# Tracing a nanobody's interface with a VbhA antitoxin domain

The starting design is a 121-residue nanobody modelled against a largely helical target, an antitoxin VbhA domain-containing protein from Pyrodictiaceae, possibly just one domain of it.

Target sequence: MRPWADPMARGIHPDPAVERAVREVRAVRERIGALLTLARRARAAGRGDEAERILDDFFEGRIGYETARKKLERLAEC

Starting nanobody: QVQLVESGGGLVQPGGSLRLSCAASGITSSIWFAGWYRQAPGKQRELVARSDHRGNTEYADSVKGRFTISRDNDKSTVYLQMNSLKPEDTAVYYCNILVVDRRTFSKDLSWGQGTQVTVSS

Folding the sequences together gives this model.
Amino acid sequence: MRPWADPMARGIHPDPAVERAVREVRAVRERIGALLTLARRARAAGRGDEAERILDDFFEGRIGYETARKKLERLAEC
Amino acid sequence: QVQLVESGGGLVQPGGSLRLSCAASGITSSIWFAGWYRQAPGKQRELVARSDHRGNTEYADSVKGRFTISRDNDKSTVYLQMNSLKPEDTAVYYCNILVVDRRTFSKDLSWGQGTQVTVSS
């Protein structure tokens, strides 16, 4: 039998470190999602290979989020 | 949704070691972010270890020097090596992984179902 969950633990404030970590990963997920949406649009415009290279640059840390976003926006608009 | 398969938990004596694994099944994807959390009975969930896509790590003070997070991106798997285990490490351990597929332009943020670690004499 798994250890029981203490019902008196309800209403206990979340561990601040957990709350921060979860908030940070969700924010990262949102930013990545925005870049991926732009990349899918760029692929639909025939520029999927270029979009993949921009994403690689971002994931490897060679460019920042705003630079990646702007580059992908240009690809998606054409 | 990507499904995570956690393994490696169990019963171990104080001072022992365990290696937890958390594998993203069914796909090959890059792990962007990974974390291990734990929850003991009657306590809040706490952060144990986390790692970003560049390999920067963060550990809870209570596990520093004893636990090591690592990953194998080719296998889409995250590990937690736990050494010098103590009774206070007893908990259910959960992994949380953000995977990104740069070829299909997709992402997934998932939690494992949890694996029990019990440290007892």
């Amino acid at each position: 039998m798994r250890p029981w969950a203490d019902p008196m633990a309800r209403g206990i404030h979340p561990d601040p470190a957990v709350e921060r970590a979860v908030r940070e990963v969700r924010a990262v997920r949102e930013r990545i999602g925005a870049l991926l949406t732009l990349a899918r649009r760029a692929r639909a415009a025939g520029r999927g290979d270029e979009a993949e290279r921009i994403l690689d640059d971002f994931f490897e840390g060679r460019i920042g989020y705003e630079t990646a976003r702007k580059k992908l926006e240009r690809l998606a608009e054409c | 949704q990507v499904q995570l398969v956690e393994s490696g938990g169990g019963l171990v004596q104080p001072g022992g070691s365990l290696r937890l694994s958390c594998a993203a099944s069914g796909i090959t994807s890059s792990i962007w972010f990974a974390g291990w959390y734990r929850q003991a009975p009657g306590k809040q969930r706490e952060l144990v270890a986390r790692s970003d896509h560049r390999g920067n790590t963060e550990y809870a003070d209570s596990v520093k020097g004893r636990f090591t997070i690592s990953r194998d991106n080719d296998k889409s798997t995250v590990y937690l090596q736990m050494n010098s285990l103590k009774p206070e490490d007893t908990a259910v351990y959960y992994c949380n992984i953000l995977v990104v597929d740069r070829r299909t332009f997709s992402k997934d943020l998932s939690w494992g179902q949890g694996t029990q670690v019990t440290v007892s004499s």

Numbering runs sequentially along each chain, not by an antibody scheme. All structures and binding changes here are computed predictions, not measurements.

The binder's CDR3 lies along the target's helices, with Leu98, Val100, Phe105, Lys107 and Leu109 covering a stretch from target Val25 to Leu55. Its Arg102 and Arg103 form salt bridges to the target's acidic patch of Glu52, Asp56 and Glu60. In CDR1, Trp32 and Phe33 rest on hydrophobic side chains. In CDR2, His53 meets target Phe59, while Arg50 and Glu58 pair with target Glu24 and Arg20, respectively. This design is the first running best.

## Round 1: p.His53Asn and p.Lys107Val

If p.His53Asn and p.Lys107Val are introduced, predicted binding stays about the same. Binder Asn53 keeps the hydrogen bond to the backbone of target Phe59 but loses histidine's packing there. Binder Val107 trades target Gly33 for Ile32 while retaining Arg29 and Leu36. A small loss and gain may cancel, and the running best stands.

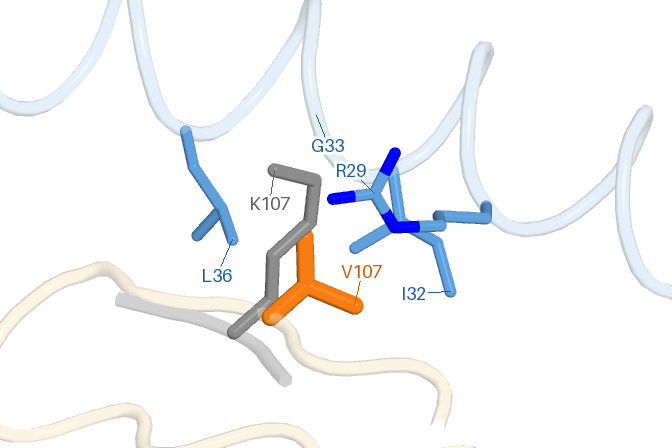
The p.Lys107Val change, old side chain gray and new orange, beside target Arg29, Ile32, Gly33 and Leu36 in blue. Only one of the repeated predictions is pictured each time, with dashes for its possible hydrogen bonds; a bond that most other predictions lack is treated as absent in the text.

## Round 2: p.Thr104Ser and p.Leu109Asn

Introduced into the running best, p.Thr104Ser and p.Leu109Asn produce a predicted loss in binding. Binder position 104 only grazes target Arg43 either way. Polar Asn109 keeps leucine's contact with target Arg29 but lets go of Val25, though that need not be the cause. Neither change is kept.

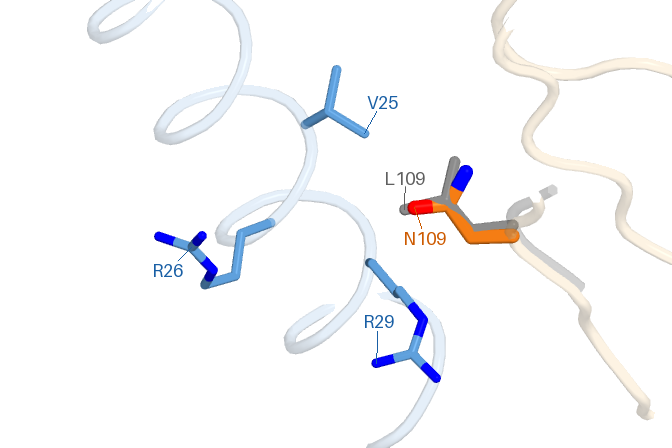
The p.Leu109Asn change beside target Val25, Arg26 and Arg29.

## Round 3: p.Leu98Phe and p.Phe105Leu

The modelled interaction between the target and the p.Leu98Phe, p.Phe105Leu variant is essentially unaffected. The larger binder Phe98 reaches target Ile32 as well as Arg29. The smaller Leu105 gives up target Glu52 and Leu55 but holds Leu36, Ala39, Arg40 and Arg43, suggesting that a ring is dispensable here. The starting design remains the running best.

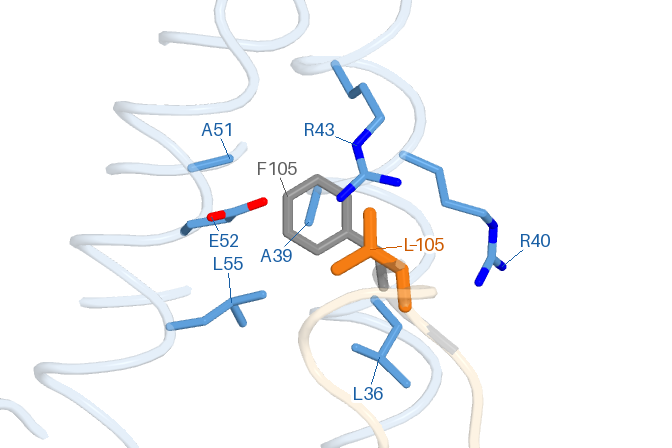
The p.Phe105Leu change with target Leu36, Ala39, Arg40, Arg43, Glu52 and Leu55.

## Round 4: p.Trp32Leu and p.Phe105Leu

With p.Trp32Leu and p.Phe105Leu in the binder, binding is predicted to improve. Binder Leu32 keeps target Ile32 and Phe59 while releasing Val28 and Phe58, and Leu105 sits as in round 3. Binder Leu98 picks up target Val28, and Arg102 switches from target Glu60 to Glu52. Smaller side chains may let the loops settle better, although neither change is tested alone. Both are carried forward.

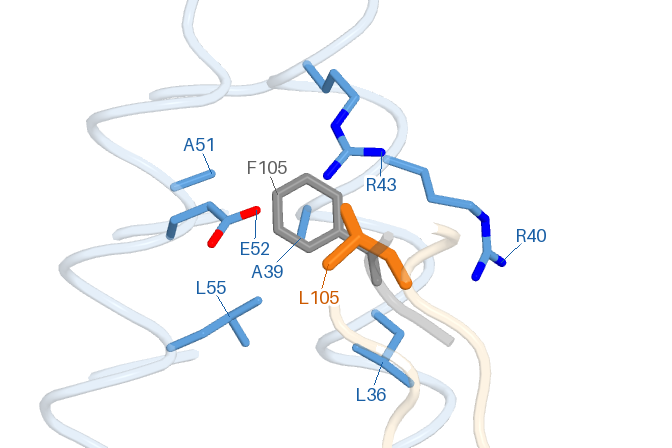
The p.Phe105Leu change among target Leu36, Ala39, Arg40 and Arg43.

## Round 5: p.Asn96Gly and p.Leu98Arg

Adding p.Asn96Gly and p.Leu98Arg produces a large predicted loss in binding. The variant cannot be placed reliably, so its contacts are unknown. Previously, binder Asn96 brushed target Val25 and Leu98 lay against Val28 and Arg29. Arginine would bring positive charge to that spot, and glycine could loosen the base of CDR3. Both are dropped.

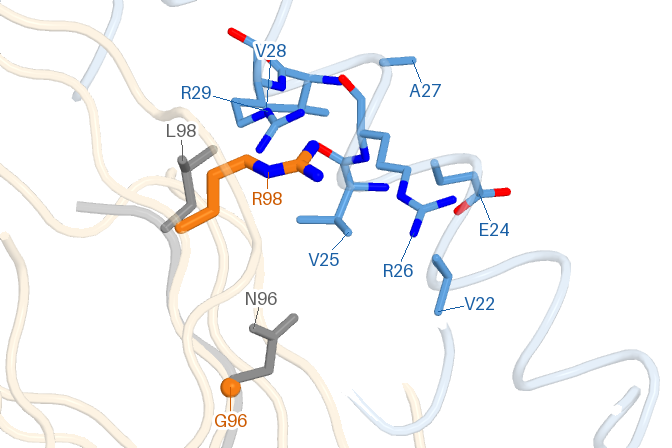
The p.Leu98Arg and p.Asn96Gly changes, overlaid on the earlier design's pose, near target Val25, Val28 and Arg29.

## Round 6: p.Leu98Tyr and p.Arg102Glu

The predicted interaction of the p.Leu98Tyr, p.Arg102Glu variant suffers badly. Again, no trustworthy pose emerges. Binder Arg102 had paired with target Glu52 and Asp56, which would probably repel glutamate, and tyrosine may crowd leucine's place beside target Val28 and Arg29. The round 4 design stays.

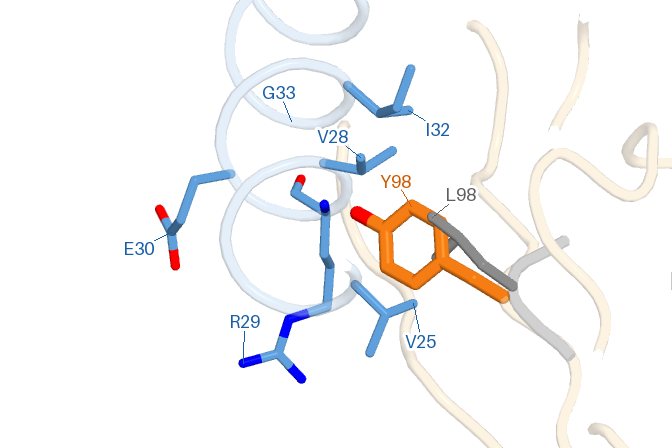
The p.Leu98Tyr change, overlaid on the earlier design's pose, near target Val28, Arg29 and Ile32.

## Round 7: p.Leu32Lys and p.Arg50Asn

If p.Leu32Lys and p.Arg50Asn are introduced, binding is expected to weaken sharply. Binder Lys32 still meets target Phe59 but loses Ile32, plausibly because a charged side chain suits this oily patch poorly. Binder Asn50, shorter and neutral, loses both the salt bridge to target Glu24 and the packing on Ala21. Neither is retained.

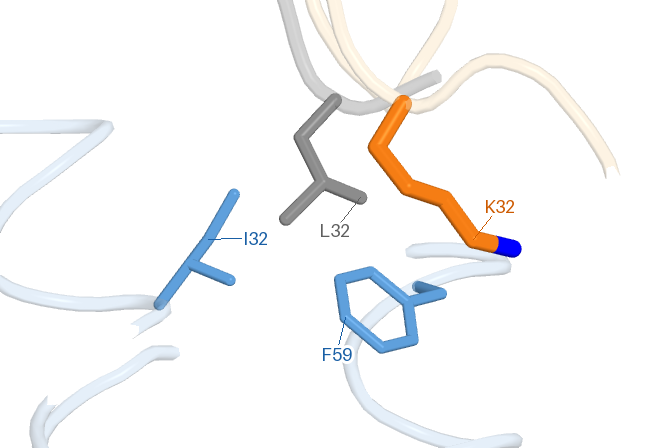
The p.Leu32Lys change beside target Ile32 and Phe59.

## Round 8: p.His53Arg and p.Lys107Val

Introduced into the running best, p.His53Arg and p.Lys107Val produce a predicted gain in binding. Binder His53, which here touches target Phe58 and Phe59 and hydrogen-bonds to the Phe58 backbone, gives way to an arginine that only rests on Phe58. Binder Val107 keeps target Arg29, Ile32 and Leu36, losing Gly33. Contacts alone do not explain the gain, though removing lysine's charge near target Arg29 may help. Both changes join the running best.

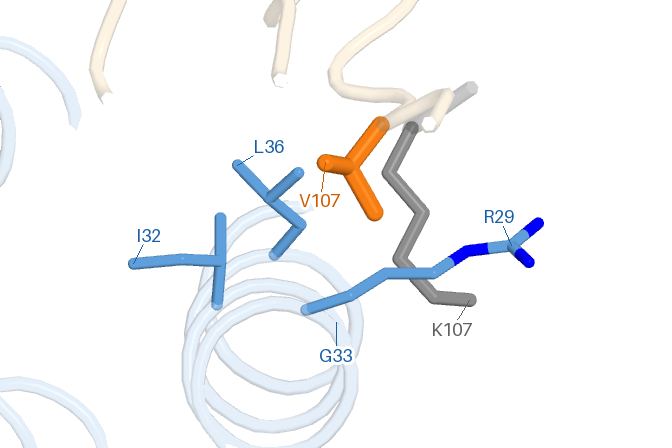
The p.Lys107Val change with target Arg29, Ile32, Gly33 and Leu36.

## Round 9: p.Ser106Thr and p.Leu109Asn

The modelled interaction of the p.Ser106Thr, p.Leu109Asn variant benefits. Binder Thr106, like serine, only skims target Leu36 and Arg40, and Asn109 largely withdraws from target Val25. Elsewhere, binder Arg45 regains target Pro7, and Arg53 leaves target Phe58 to hydrogen-bond with the Phe59 backbone, so the effect may be indirect. Since p.Leu109Asn also appeared in round 2's loss, its partner or background evidently matters. Both are carried forward.

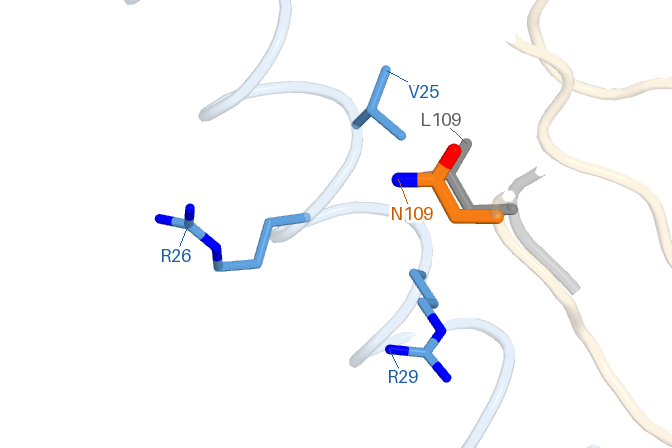
The p.Leu109Asn change near target Val25, Arg26 and Arg29.

## Round 10: p.Arg102Lys and p.Asn109His

With p.Arg102Lys and p.Asn109His, predicted binding weakens. Binder Lys102 keeps the salt bridge to target Asp56 and gains a backbone hydrogen bond to Arg43, but loses Glu52 and Phe59. Binder His109 settles against target Val25. Arginine's broad, flat tip may span the acidic patch better than lysine's single amine. The round 9 design stands.

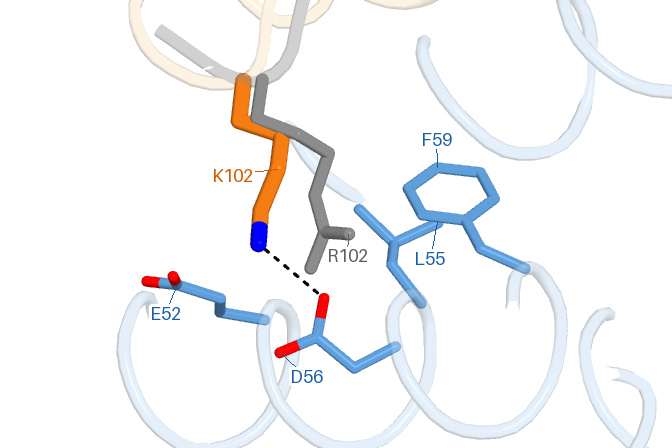
The p.Arg102Lys change with target Glu52, Leu55, Asp56 and Phe59.

## Round 11: p.Arg53Asn and p.Leu105Trp

Adding p.Arg53Asn and p.Leu105Trp produces a predicted loss in binding. Binder Asn53 leaves target Phe59 and finds no stable partner. Binder Trp105 extends to target Gly48, Ala51, Glu52 and Leu55, but Arg102 loses its bridge to target Glu52 and Arg103 its backbone bond to target Arg43. The bulky ring may gain surface at its neighbours' expense. Both are discarded.

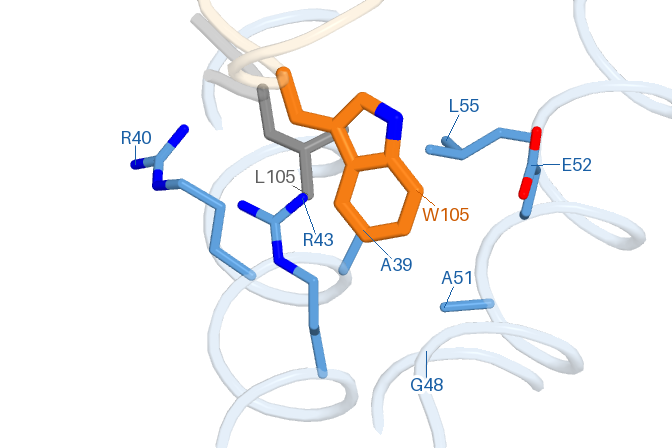
The p.Leu105Trp change with target Arg43, Gly48, Ala51, Glu52 and Leu55.

## Round 12: p.Arg53Asn and p.Val107Leu

The predicted interaction of the p.Arg53Asn, p.Val107Leu variant suffers severely. Binder Asn53 again loses target Phe59, while Leu107 meets target Arg29, Ile32 and Leu36 just as valine did. Leucine's shape might fit less well, but the contacts do not account for so large a fall. The running best is unchanged.

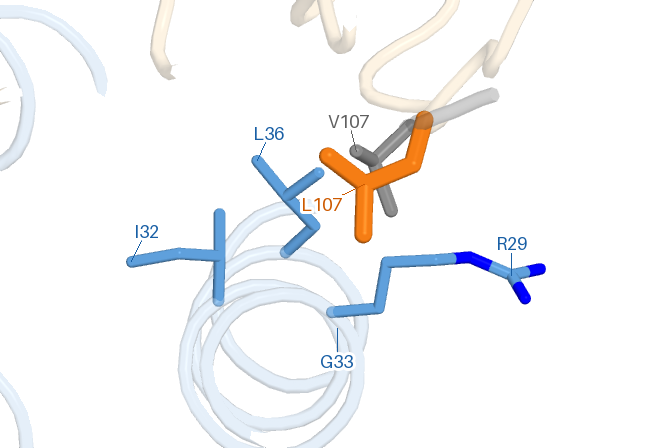
The p.Val107Leu change beside target Arg29, Ile32 and Leu36.

## Round 13: p.Asn96Tyr and p.Leu98Gln

If p.Asn96Tyr and p.Leu98Gln are introduced, binding is predicted to weaken. Binder Tyr96 now presses on target Val25, and Gln98 hydrogen-bonds to that residue's backbone but abandons Val28 and Arg29. Binder Val107 also loses target Leu36. The new polar bond may not repay the lost packing. Neither change is kept.

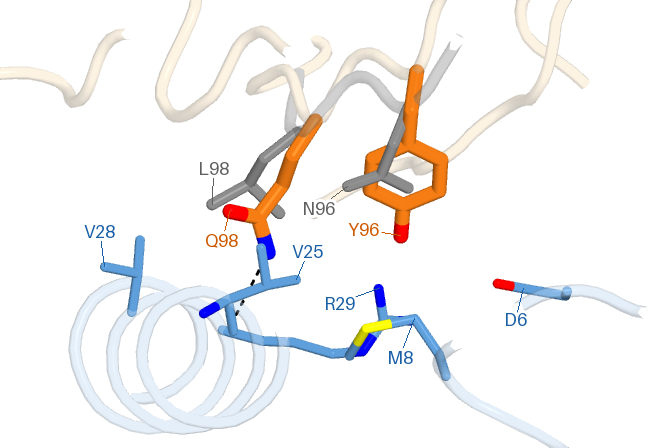
The p.Leu98Gln and p.Asn96Tyr changes near target Val25, Val28 and Arg29.

## Round 14: p.Phe33Trp and p.Leu98Phe

Introduced into the running best, p.Phe33Trp and p.Leu98Phe produce a large predicted loss in binding. Both old residues touched target Val25 and Val28, whereas binder Trp33 loses Val28 and Phe98 loses Val25. Binder Val107 also slips off target Ile32 and Leu36. Phe98 was tolerated in round 3, so enlarging both neighbours may be what disrupts the fit. Both are dropped.

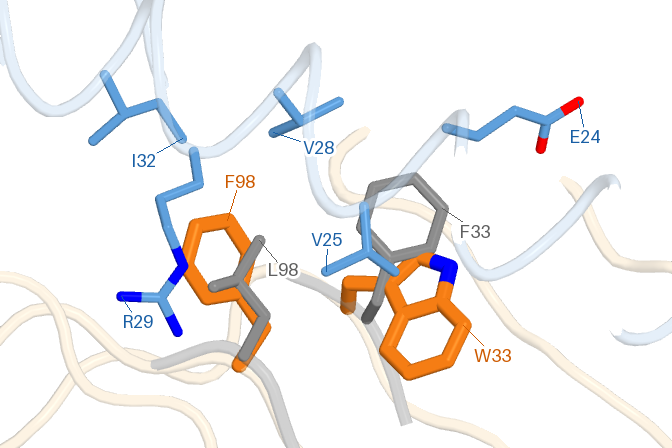
The p.Leu98Phe and p.Phe33Trp changes with target Val25, Val28 and Arg29.

## Round 15: p.Phe33Leu and p.Arg53Ala

The modelled interaction of the p.Phe33Leu, p.Arg53Ala variant is about the same. Binder Leu33 covers target Val25 and Val28 as phenylalanine did, while Ala53 loses hold of target Phe59. That contact thus seems dispensable, unless Leu33 compensates, which cautions against blaming rounds 11 and 12 on its loss. The running best stays.

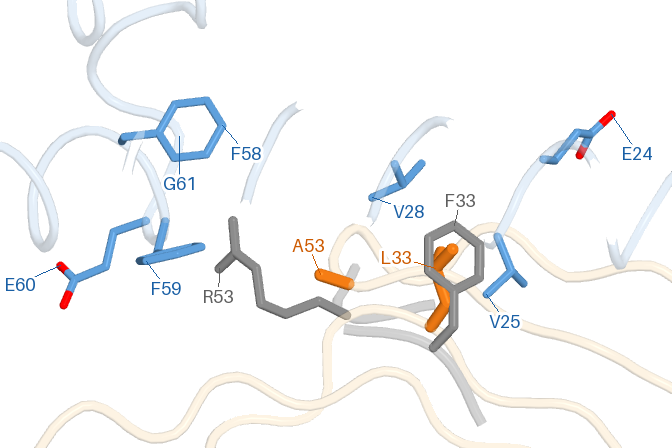
The p.Phe33Leu and p.Arg53Ala changes with target Val25, Val28, Phe58 and Phe59.

## Round 16: p.Arg50Glu and p.Arg102Asn

With p.Arg50Glu and p.Arg102Asn, binding is expected to weaken. Binder Glu50 gains a salt bridge to target Arg20 but now faces the like charge of Glu24, arginine's former partner. Binder Asn102 loses target Glu52, Asp56 and Phe59, merely brushing Arg43. Poorer charge matching is the likely cause, and neither change is kept.

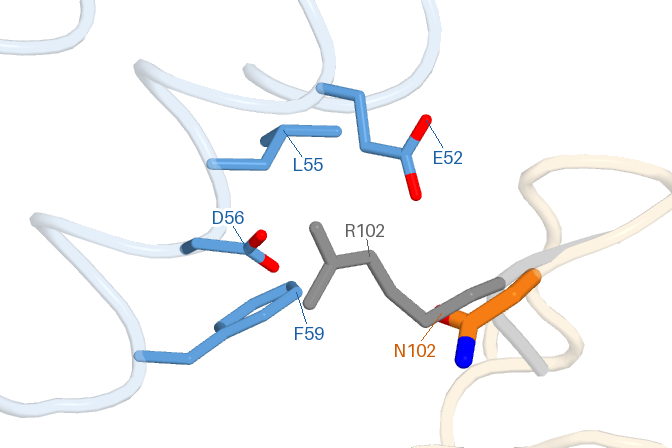
The p.Arg102Asn change near target Glu52, Leu55, Asp56 and Phe59.

## The final design

The overall best is the round 9 design, carrying p.Trp32Leu, p.His53Arg, p.Phe105Leu, p.Ser106Thr, p.Lys107Val and p.Leu109Asn. It has a confidently modelled interface and is predicted to bind far better than the start.

Final nanobody: QVQLVESGGGLVQPGGSLRLSCAASGITSSILFAGWYRQAPGKQRELVARSDRRGNTEYADSVKGRFTISRDNDKSTVYLQMNSLKPEDTAVYYCNILVVDRRTLTVDNSWGQGTQVTVSS

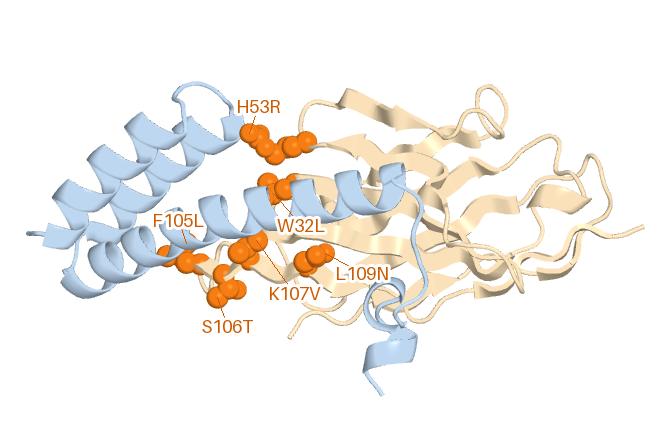
The final complex, with the target pale blue, the binder pale orange and side chains that differ from the start as orange spheres.

## What this target wants from a binder

Because changes came in pairs, preferences at single positions are inferences. The predictions favor moderately sized hydrophobic side chains along the target's helices: binder Leu32 on target Ile32 and Phe59, Phe33 (or leucine) and Leu98 on target Val25 and Val28, and Val100, Leu105 and Val107 around target Leu36. Framework residues extend the interface, with binder Tyr37 on target Val18 and Arg45, Tyr94 and Trp111 on target Pro7.

They also favor matched charges: binder Arg102 against target Glu52 and Asp56, Arg50 against target Glu24, and the untested Glu58 against target Arg20. Every variant replacing either arginine fares worse. Binder positions 53 and 109 are more dependent on context.

The predictions argue against charged or polar side chains at binder positions 32 and 98, tryptophan at 33 or 105, and possibly leucine at 107. On this target, they favor a compact fit that preserves the salt bridges over simply touching more surface.